Side-chain changes in a minibinder against a Nostoc acyl carrier protein

Our target was an acyl carrier protein from Nostoc, possibly a single domain of a longer chain. Here is its sequence: MELENLQIDSTLKISEVLKTKVTVAEIQAWLISYLASALEIASDEIDVTLPLHSYGLDSSAAVSLTGDLGDFLECQLEPDLLIDYPTIEALAQHLGDIEEITL

The site was a mostly helical patch, with serines and small hydrophobic side chains flanked by acidic residues. Facing it was a 92-residue minibinder, which began with this sequence: SNRALAERLGDLLARAAETGAAADFDRARDAAREILRRFGSYRGHSPRVGFFVDAISRLLKALESGEPISKSSARAFRAYLRAFDIPRELNQ

Predicted complex (target, then binder):
């Protein structure tokens, strides 16, 4: 993710700001890293098919996670998305699809 | 109103995280208690209301224990509280 923090040296002209679409794979990697860091466990202990609450992620932590994820994606996310997309896999797929549609 | 109370909680959390002021945390704790007093019996109304009640309940526990809240978490809660669609039955 080399371009979100380092935007163009020329004044914020839209033609010089190439926004890269964040892929499903990138969203999934972000979520794995975030969860592993928050739980202080190795990334390979994260199963993307398990519900996030099975890792002890409560609704309050979900608010924080989706807030941070929204910052990463440069959009606002409703945390109760996790009701419908409760796994890393499902959430990443959903958000990757939304990035395609909202172009 | 319930809308105004939710927005006040979010604003107080954001301000408290930015300033560290004990008074802002105390007011946030009181606002979170009042939200749960009004909404808590409606936890079973819908999955979205249940999620909201659970999120505020966990937040209140942290505020009561003196657990710090990060600037990013406070900002996330403020956004959530401002956007939450309060069911008509609960809207005063």
């Amino acid at each position: 993710m080399e371009l979100e923090n380092l935007q163009i040296d020329s004044t914020l002209k839209i033609s010089e700001v190439l926004k890269t679409k964040v892929t499903v794979a990138e969203i999934q990697a972000w979520l794995i890293s975030y969860l592993a860091s928050a739980l202080e466990i190795a990334s390979d202990e994260i199963d993307v098919t398990l519900p996030l609450h099975s890792y002890g992620l409560d609704s309050s932590a979900a608010v924080s996670l989706t807030g941070d994820l929204g910052d990463f994606l440069e959009c606002q996310l409703e945390p109760d998305l996790l009701i419908d997309y409760p796994t890393i896999e499902a959430l990443a797929q959903h958000l990757g699809d939304i990035e395609e549609i909202t172009l | 109103s319930n809308r105004a109370l939710a927005e006040r909680l979010g604003d107080l959390l954001a301000r408290a995280a930015e300033t560290g002021a004990a008074a802002d945390f105390d007011r946030a704790r009181d606002a979170a208690r009042e939200i749960l007093r009004r909404f808590g019996s409606y936890r079973g109304h819908s999955p979205r209301v249940g999620f909201f009640v659970d999120a505020i309940s966990r937040l209140l526990k942290a505020l009561e224990s003196g657990e710090p809240i990060s600037k990013s978490s406070a900002r996330a809660f403020r956004a959530y509280l401002r956007a939450f669609d309060i069911p008509r039955e609960l809207n005063q």

All the structures and binding effects here were computed, and would need confirming by experiment.

From the binder's third helix, Pro47, Phe51 and Ala55 rested on the target, while Arg48 and Arg58 paired with its aspartates. From the fourth, Ala76, Phe77 and Tyr80 gathered around target Val63, Ser73 hydrogen-bonded to target Ser64, and Arg75 paired with target Asp71. Each candidate was made from, and compared with, the best design so far, which I'll call the baseline.

With F51W in place, predicted binding appeared greatly diminished. Binder Phe51 had nestled among target Ser59, Ala62, Pro79, Asp80 and Ile83, and with tryptophan there the binder could not be placed reliably. The larger double ring probably did not fit that space.

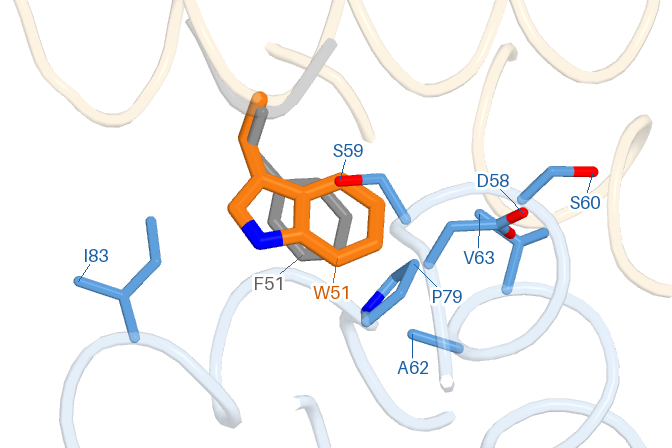
F51W is laid onto the baseline pose near target Ser59, Ala62, Pro79 and Ile83, with the old side chain gray, the new one orange and target residues blue. Throughout, dashed lines are the polar contacts of just the one model drawn; the text follows the consensus of the predictions, so the two can differ.

For R48Y, the prediction was much weaker binding than the baseline's. Binder Arg48 had formed a salt bridge with target Asp80, and the candidate had no dependable binding position. Tyrosine carries no positive charge, so losing that pairing was a plausible cause.

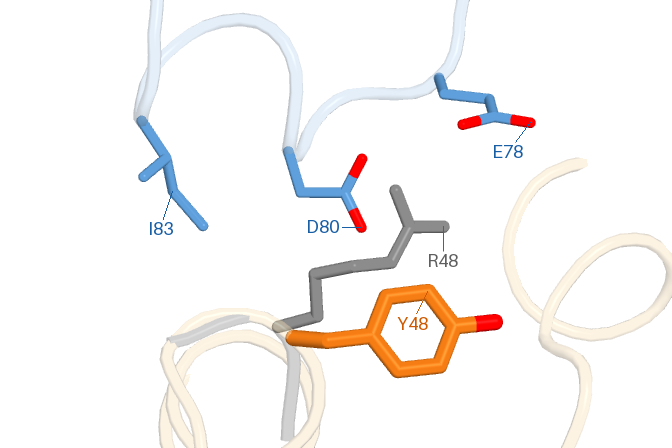
R48Y is overlaid on the baseline pose beside target Glu78, Asp80 and Ile83.

Taken alone, A76W was expected to bind far less tightly. The small methyl group of binder Ala76 had sat against target Val63. Tryptophan gave no convincing complex, perhaps because its bulk kept the fourth helix from approaching the target.

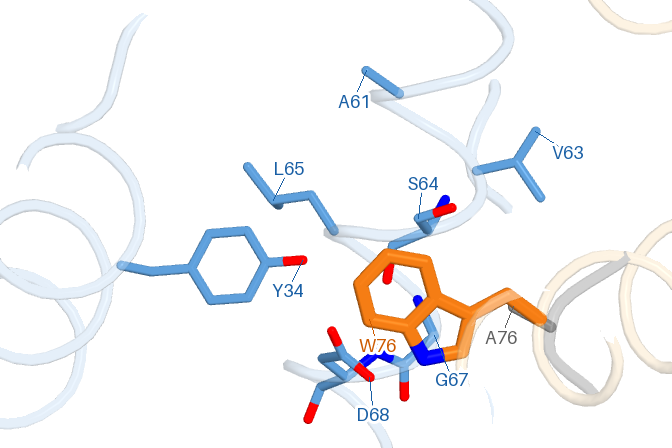
A76W is overlaid on the baseline pose near target Val63, Ser64, Gly67 and Asp68.

The modelled interface for A76F was likely much worse than the baseline's. Again, alanine's contact with target Val63 gave way to an uncertain arrangement. Even a single ring seemed to be too much here, although it offered a hydrophobic partner for the valine.

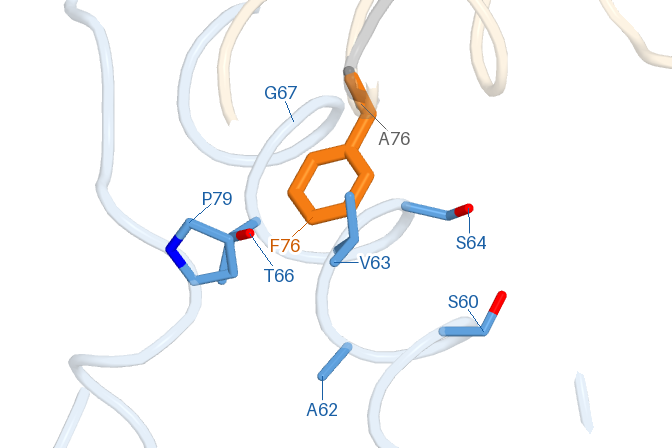
A76F is overlaid on the baseline pose near target Val63, Thr66 and Gly67.

Looking at R48P + F77P, the computed verdict was strongly unfavorable. Binder Arg48 had paired with target Asp80, and binder Phe77 had covered target Ser60 and Val63. No trustworthy complex emerged. Proline tends to disrupt helices, and each contacting helix received one, but I couldn't separate the two changes.

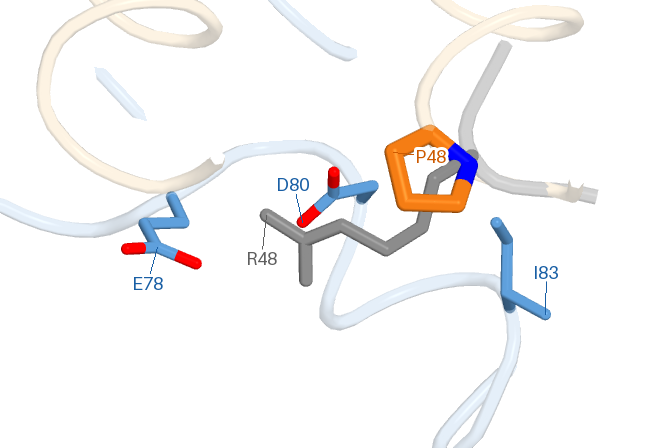
R48P is overlaid on the baseline pose beside target Glu78, Asp80 and Ile83.

In the presence of F51V + Y80I, predicted binding fell sharply. Binder Phe51 and Tyr80 had both touched target Pro79, with the tyrosine also reaching Val63, and the candidate's placement was unresolved. Both replacements were hydrophobic, but shorter, branched side chains may have left gaps. Either or both could have been responsible.

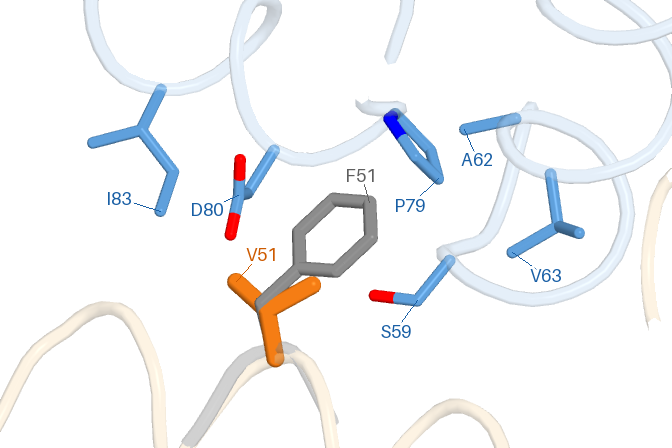
F51V is overlaid on the baseline pose near target Ala62, Pro79 and Ile83.

For F77L, the call was a large loss of predicted binding. The ring of binder Phe77 had lain against target Ser60 and Val63, whereas leucine yielded no reliable arrangement. That suggested hydrophobicity alone was not enough, and that a flat ring might matter.

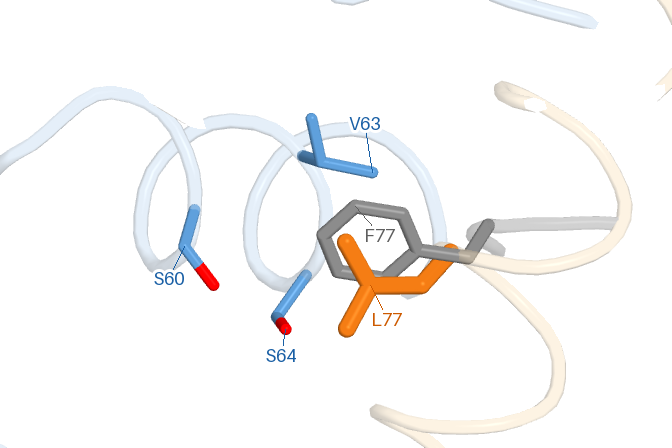
F77L is shown with target Ser60, Val63 and Ser64.

On its own, F77H was predicted to bind more tightly than the baseline. Histidine kept the contacts with target Ser60 and Val63 and added a hydrogen bond to Ser60. A flat ring containing polar nitrogens seemed well suited to a spot where a serine adjoined a valine. This candidate became the baseline.

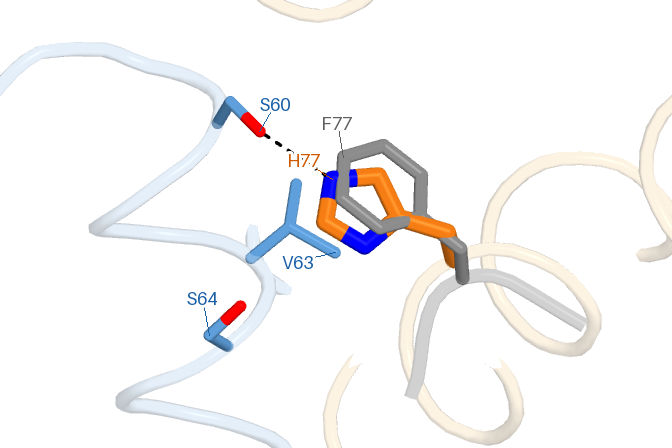
F77H is shown with target Ser60, Val63 and Ser64.

The modelled interface for R58D was likely better than the baseline's. Binder Arg58 had formed a salt bridge with the target's own Asp58, which happened to share its number. The new aspartate still touched target Asp58 and Ser60, but now put two negative charges close together. It also hydrogen-bonded to the backbone of target Ser59, while binder His77 gained a hydrogen bond to the backbone of target Ser60. My reading was that these bonds outweighed the repulsion and the lost salt bridge. R58D was carried forward alongside F77H.

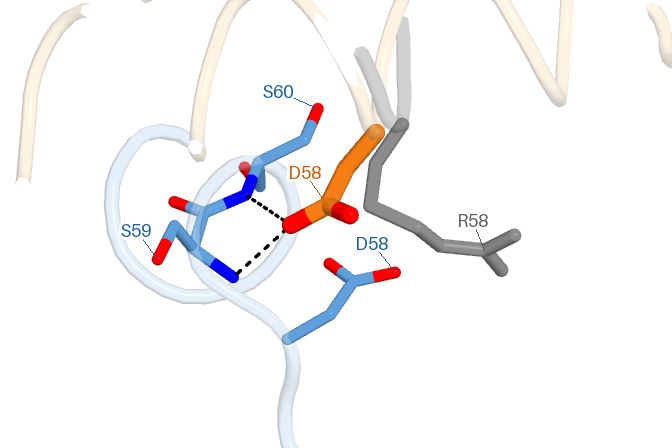
R58D is shown with target Asp58, Ser59 and Ser60.

Turning to E7N + P87D, the predicted verdict on binding was favorable. These positions lay in the binder's first and fifth helices, and neither had a lasting contact with the target before or after. The contacts therefore did not explain the gain, and neither change could take the credit alone. Both joined the baseline.

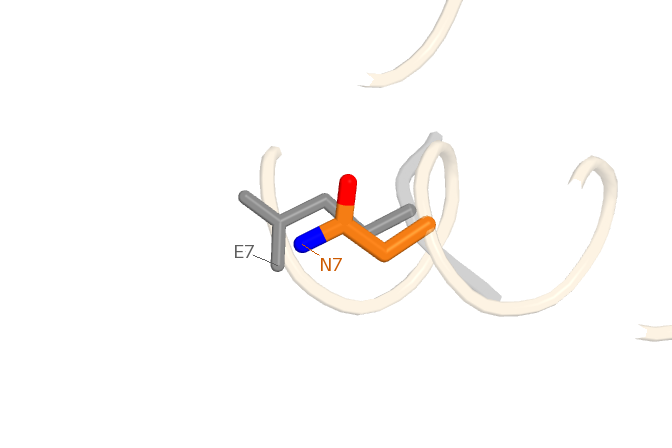
E7N is shown, with no target residue near enough to be drawn.

With H77S, modelled binding appeared greatly reduced. Binder His77 had hydrogen-bonded to the side chain and backbone of target Ser60 and leaned on Val63, but serine only grazed Val63. It was presumably too short to do the same job. Binder Asp58 picked up a hydrogen bond to the backbone of target Ser60, apparently without making up the loss.

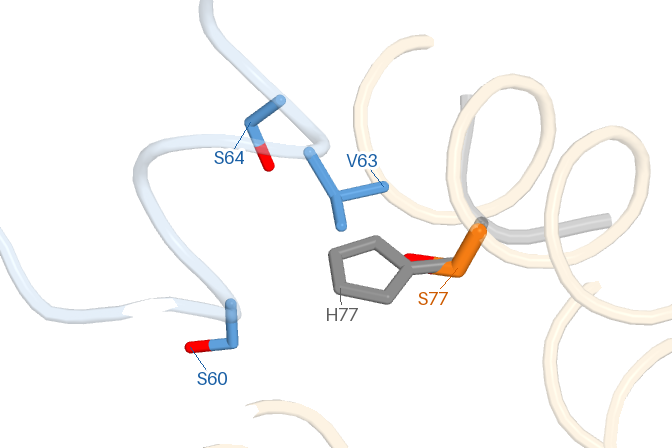
H77S is shown with target Ser60, Val63 and Ser64.

For H77F, the prediction was weaker binding than the baseline's. Restoring phenylalanine preserved the packing against target Ser60 and Val63 but removed histidine's hydrogen bonds, and binder Asp58 again bonded to that serine's backbone. The loss was smaller than with H77S, which fitted the idea that the ring and its hydrogen bonds each contributed.

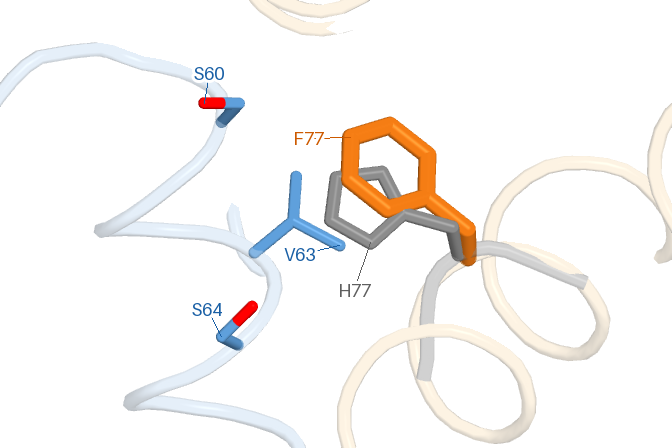
H77F is shown with target Ser60, Val63 and Ser64.

As a pair, S72E + H77E was expected to bind far less tightly. Binder Ser72, in the fourth helix, had only brushed target Asp68, while His77 had engaged target Ser60 and Val63. With the glutamates, no binding position was convincing. Extra negative charge near an acidic surface, loss of the ring, or both might have been the cause.

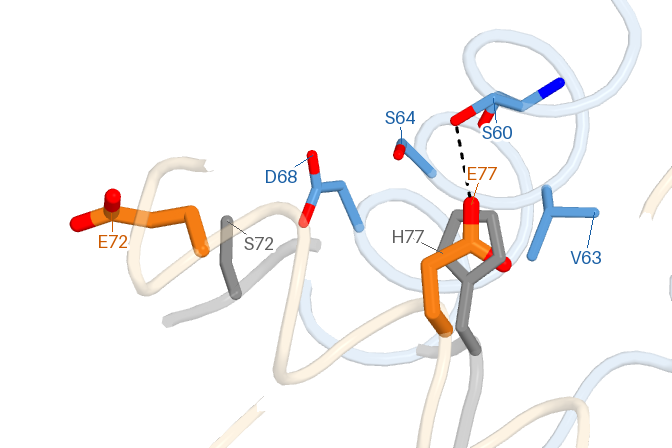
S72E + H77E is shown with target Ser60, Val63, Ser64 and Asp68.

The computed interface for R75N was likely about as good as the baseline's. Binder Arg75 had formed a salt bridge with target Asp71, and asparagine made no persistent contact. That bridge seemed to add little, as often happens when charged groups can be satisfied by water instead. The baseline kept Arg75.

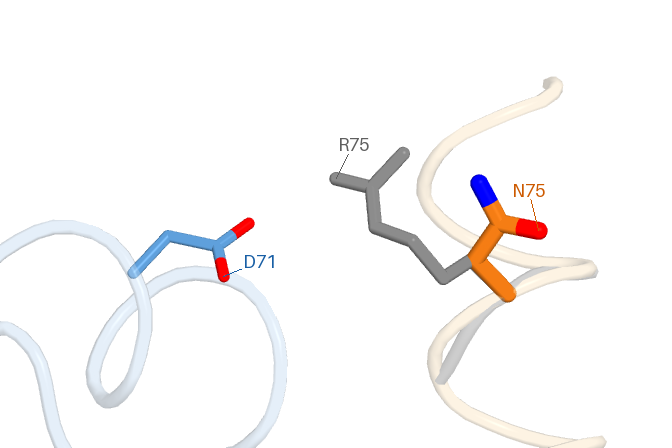
R75N is shown with target Asp71.

Looking at F51Y + Y80R, the predicted verdict was heavily unfavorable. Binder Phe51 and Tyr80 had together covered the hydrophobic surface around target Ala62, Val63, Pro79 and Ile83, and the candidate could not be positioned with confidence. Burying a new hydroxyl or a charge there could have been costly, though neither change was tested alone.

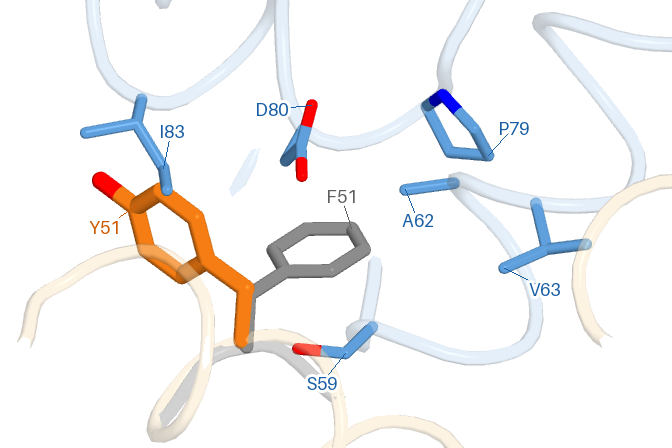
F51Y is overlaid on the baseline pose near target Ala62, Val63, Pro79 and Ile83.

In the presence of H77L, predicted binding dropped steeply. Leucine kept the contact with target Val63 but lost histidine's packing and hydrogen bonds at Ser60, although binder Asp58 gained a bond to that serine's backbone. As with F77L, a branched hydrocarbon seemed a poor substitute for a ring.

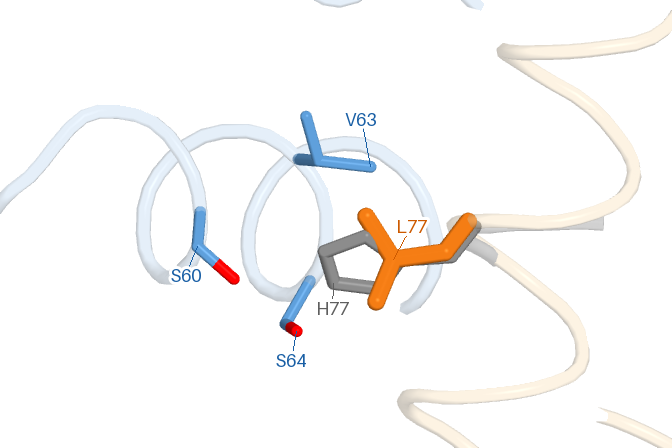
H77L is shown with target Ser60, Val63 and Ser64.

For D58Q + A76L, the computed call was much weaker binding. Binder Asp58 had bonded to the backbone of target Ser59, and binder Ala76 had fitted against target Val63. The candidate gave no dependable complex. Crowding by leucine would have matched the earlier results at position 76, but the glutamine may also have contributed.

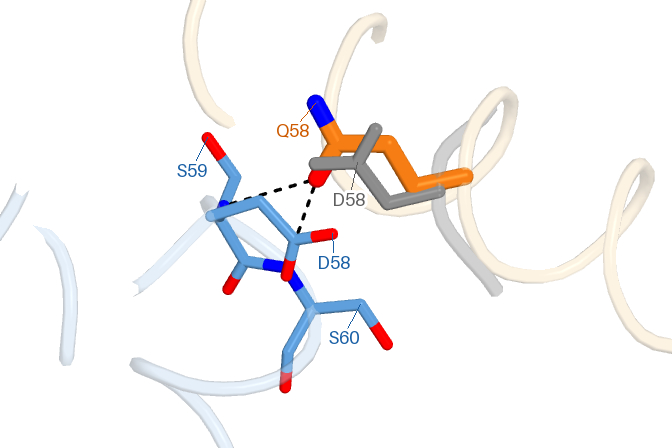
D58Q is shown with target Asp58, Ser59 and Ser60.

The best design overall thus carried E7N + R58D + F77H + P87D. It was predicted to bind far better than the starting design, with a confidently modelled interface. Here is its sequence: SNRALANRLGDLLARAAETGAAADFDRARDAAREILRRFGSYRGHSPRVGFFVDAISDLLKALESGEPISKSSARAHRAYLRAFDIDRELNQ

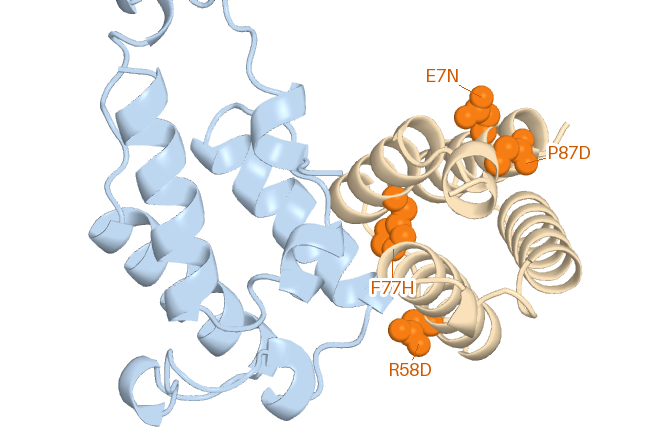
The whole final complex is shown with the target pale blue, the binder pale orange and the side chains changed by E7N + R58D + F77H + P87D as orange spheres.

So what did this target want from a binder? The predictions favored an interface carried by the third and fourth helices. They favored phenylalanine at binder position 51, against target Ala62, Pro79 and Ile83, arginine at 48 opposite target Asp80, and a small alanine at 76 against target Val63. Binder Tyr80 spanned target Val63 and Pro79, though it was never changed alone. Binder Pro47, Ala55 and Ser73 also made contacts, but went untested.

Around target Ser59 and Ser60, the predictions favored side chains that could hydrogen-bond to the backbone. Histidine did best at binder position 77, with phenylalanine second, and aspartate outranked arginine at 58 despite the nearby like charge. Salt bridges had to be judged individually, since the one from binder Arg75 appeared dispensable. Away from the interface, binder Asn7 and Asp87 were favored as a pair, for no evident reason.

The predictions argued against tryptophan at binder position 51, tyrosine in place of the charge at 48, bulk at 76 and loss of the ring at 77. More tentatively, because these came in paired changes, they argued against prolines in the contacting helices, glutamates at 72 and 77, and shorter or more polar side chains at 51 and 80.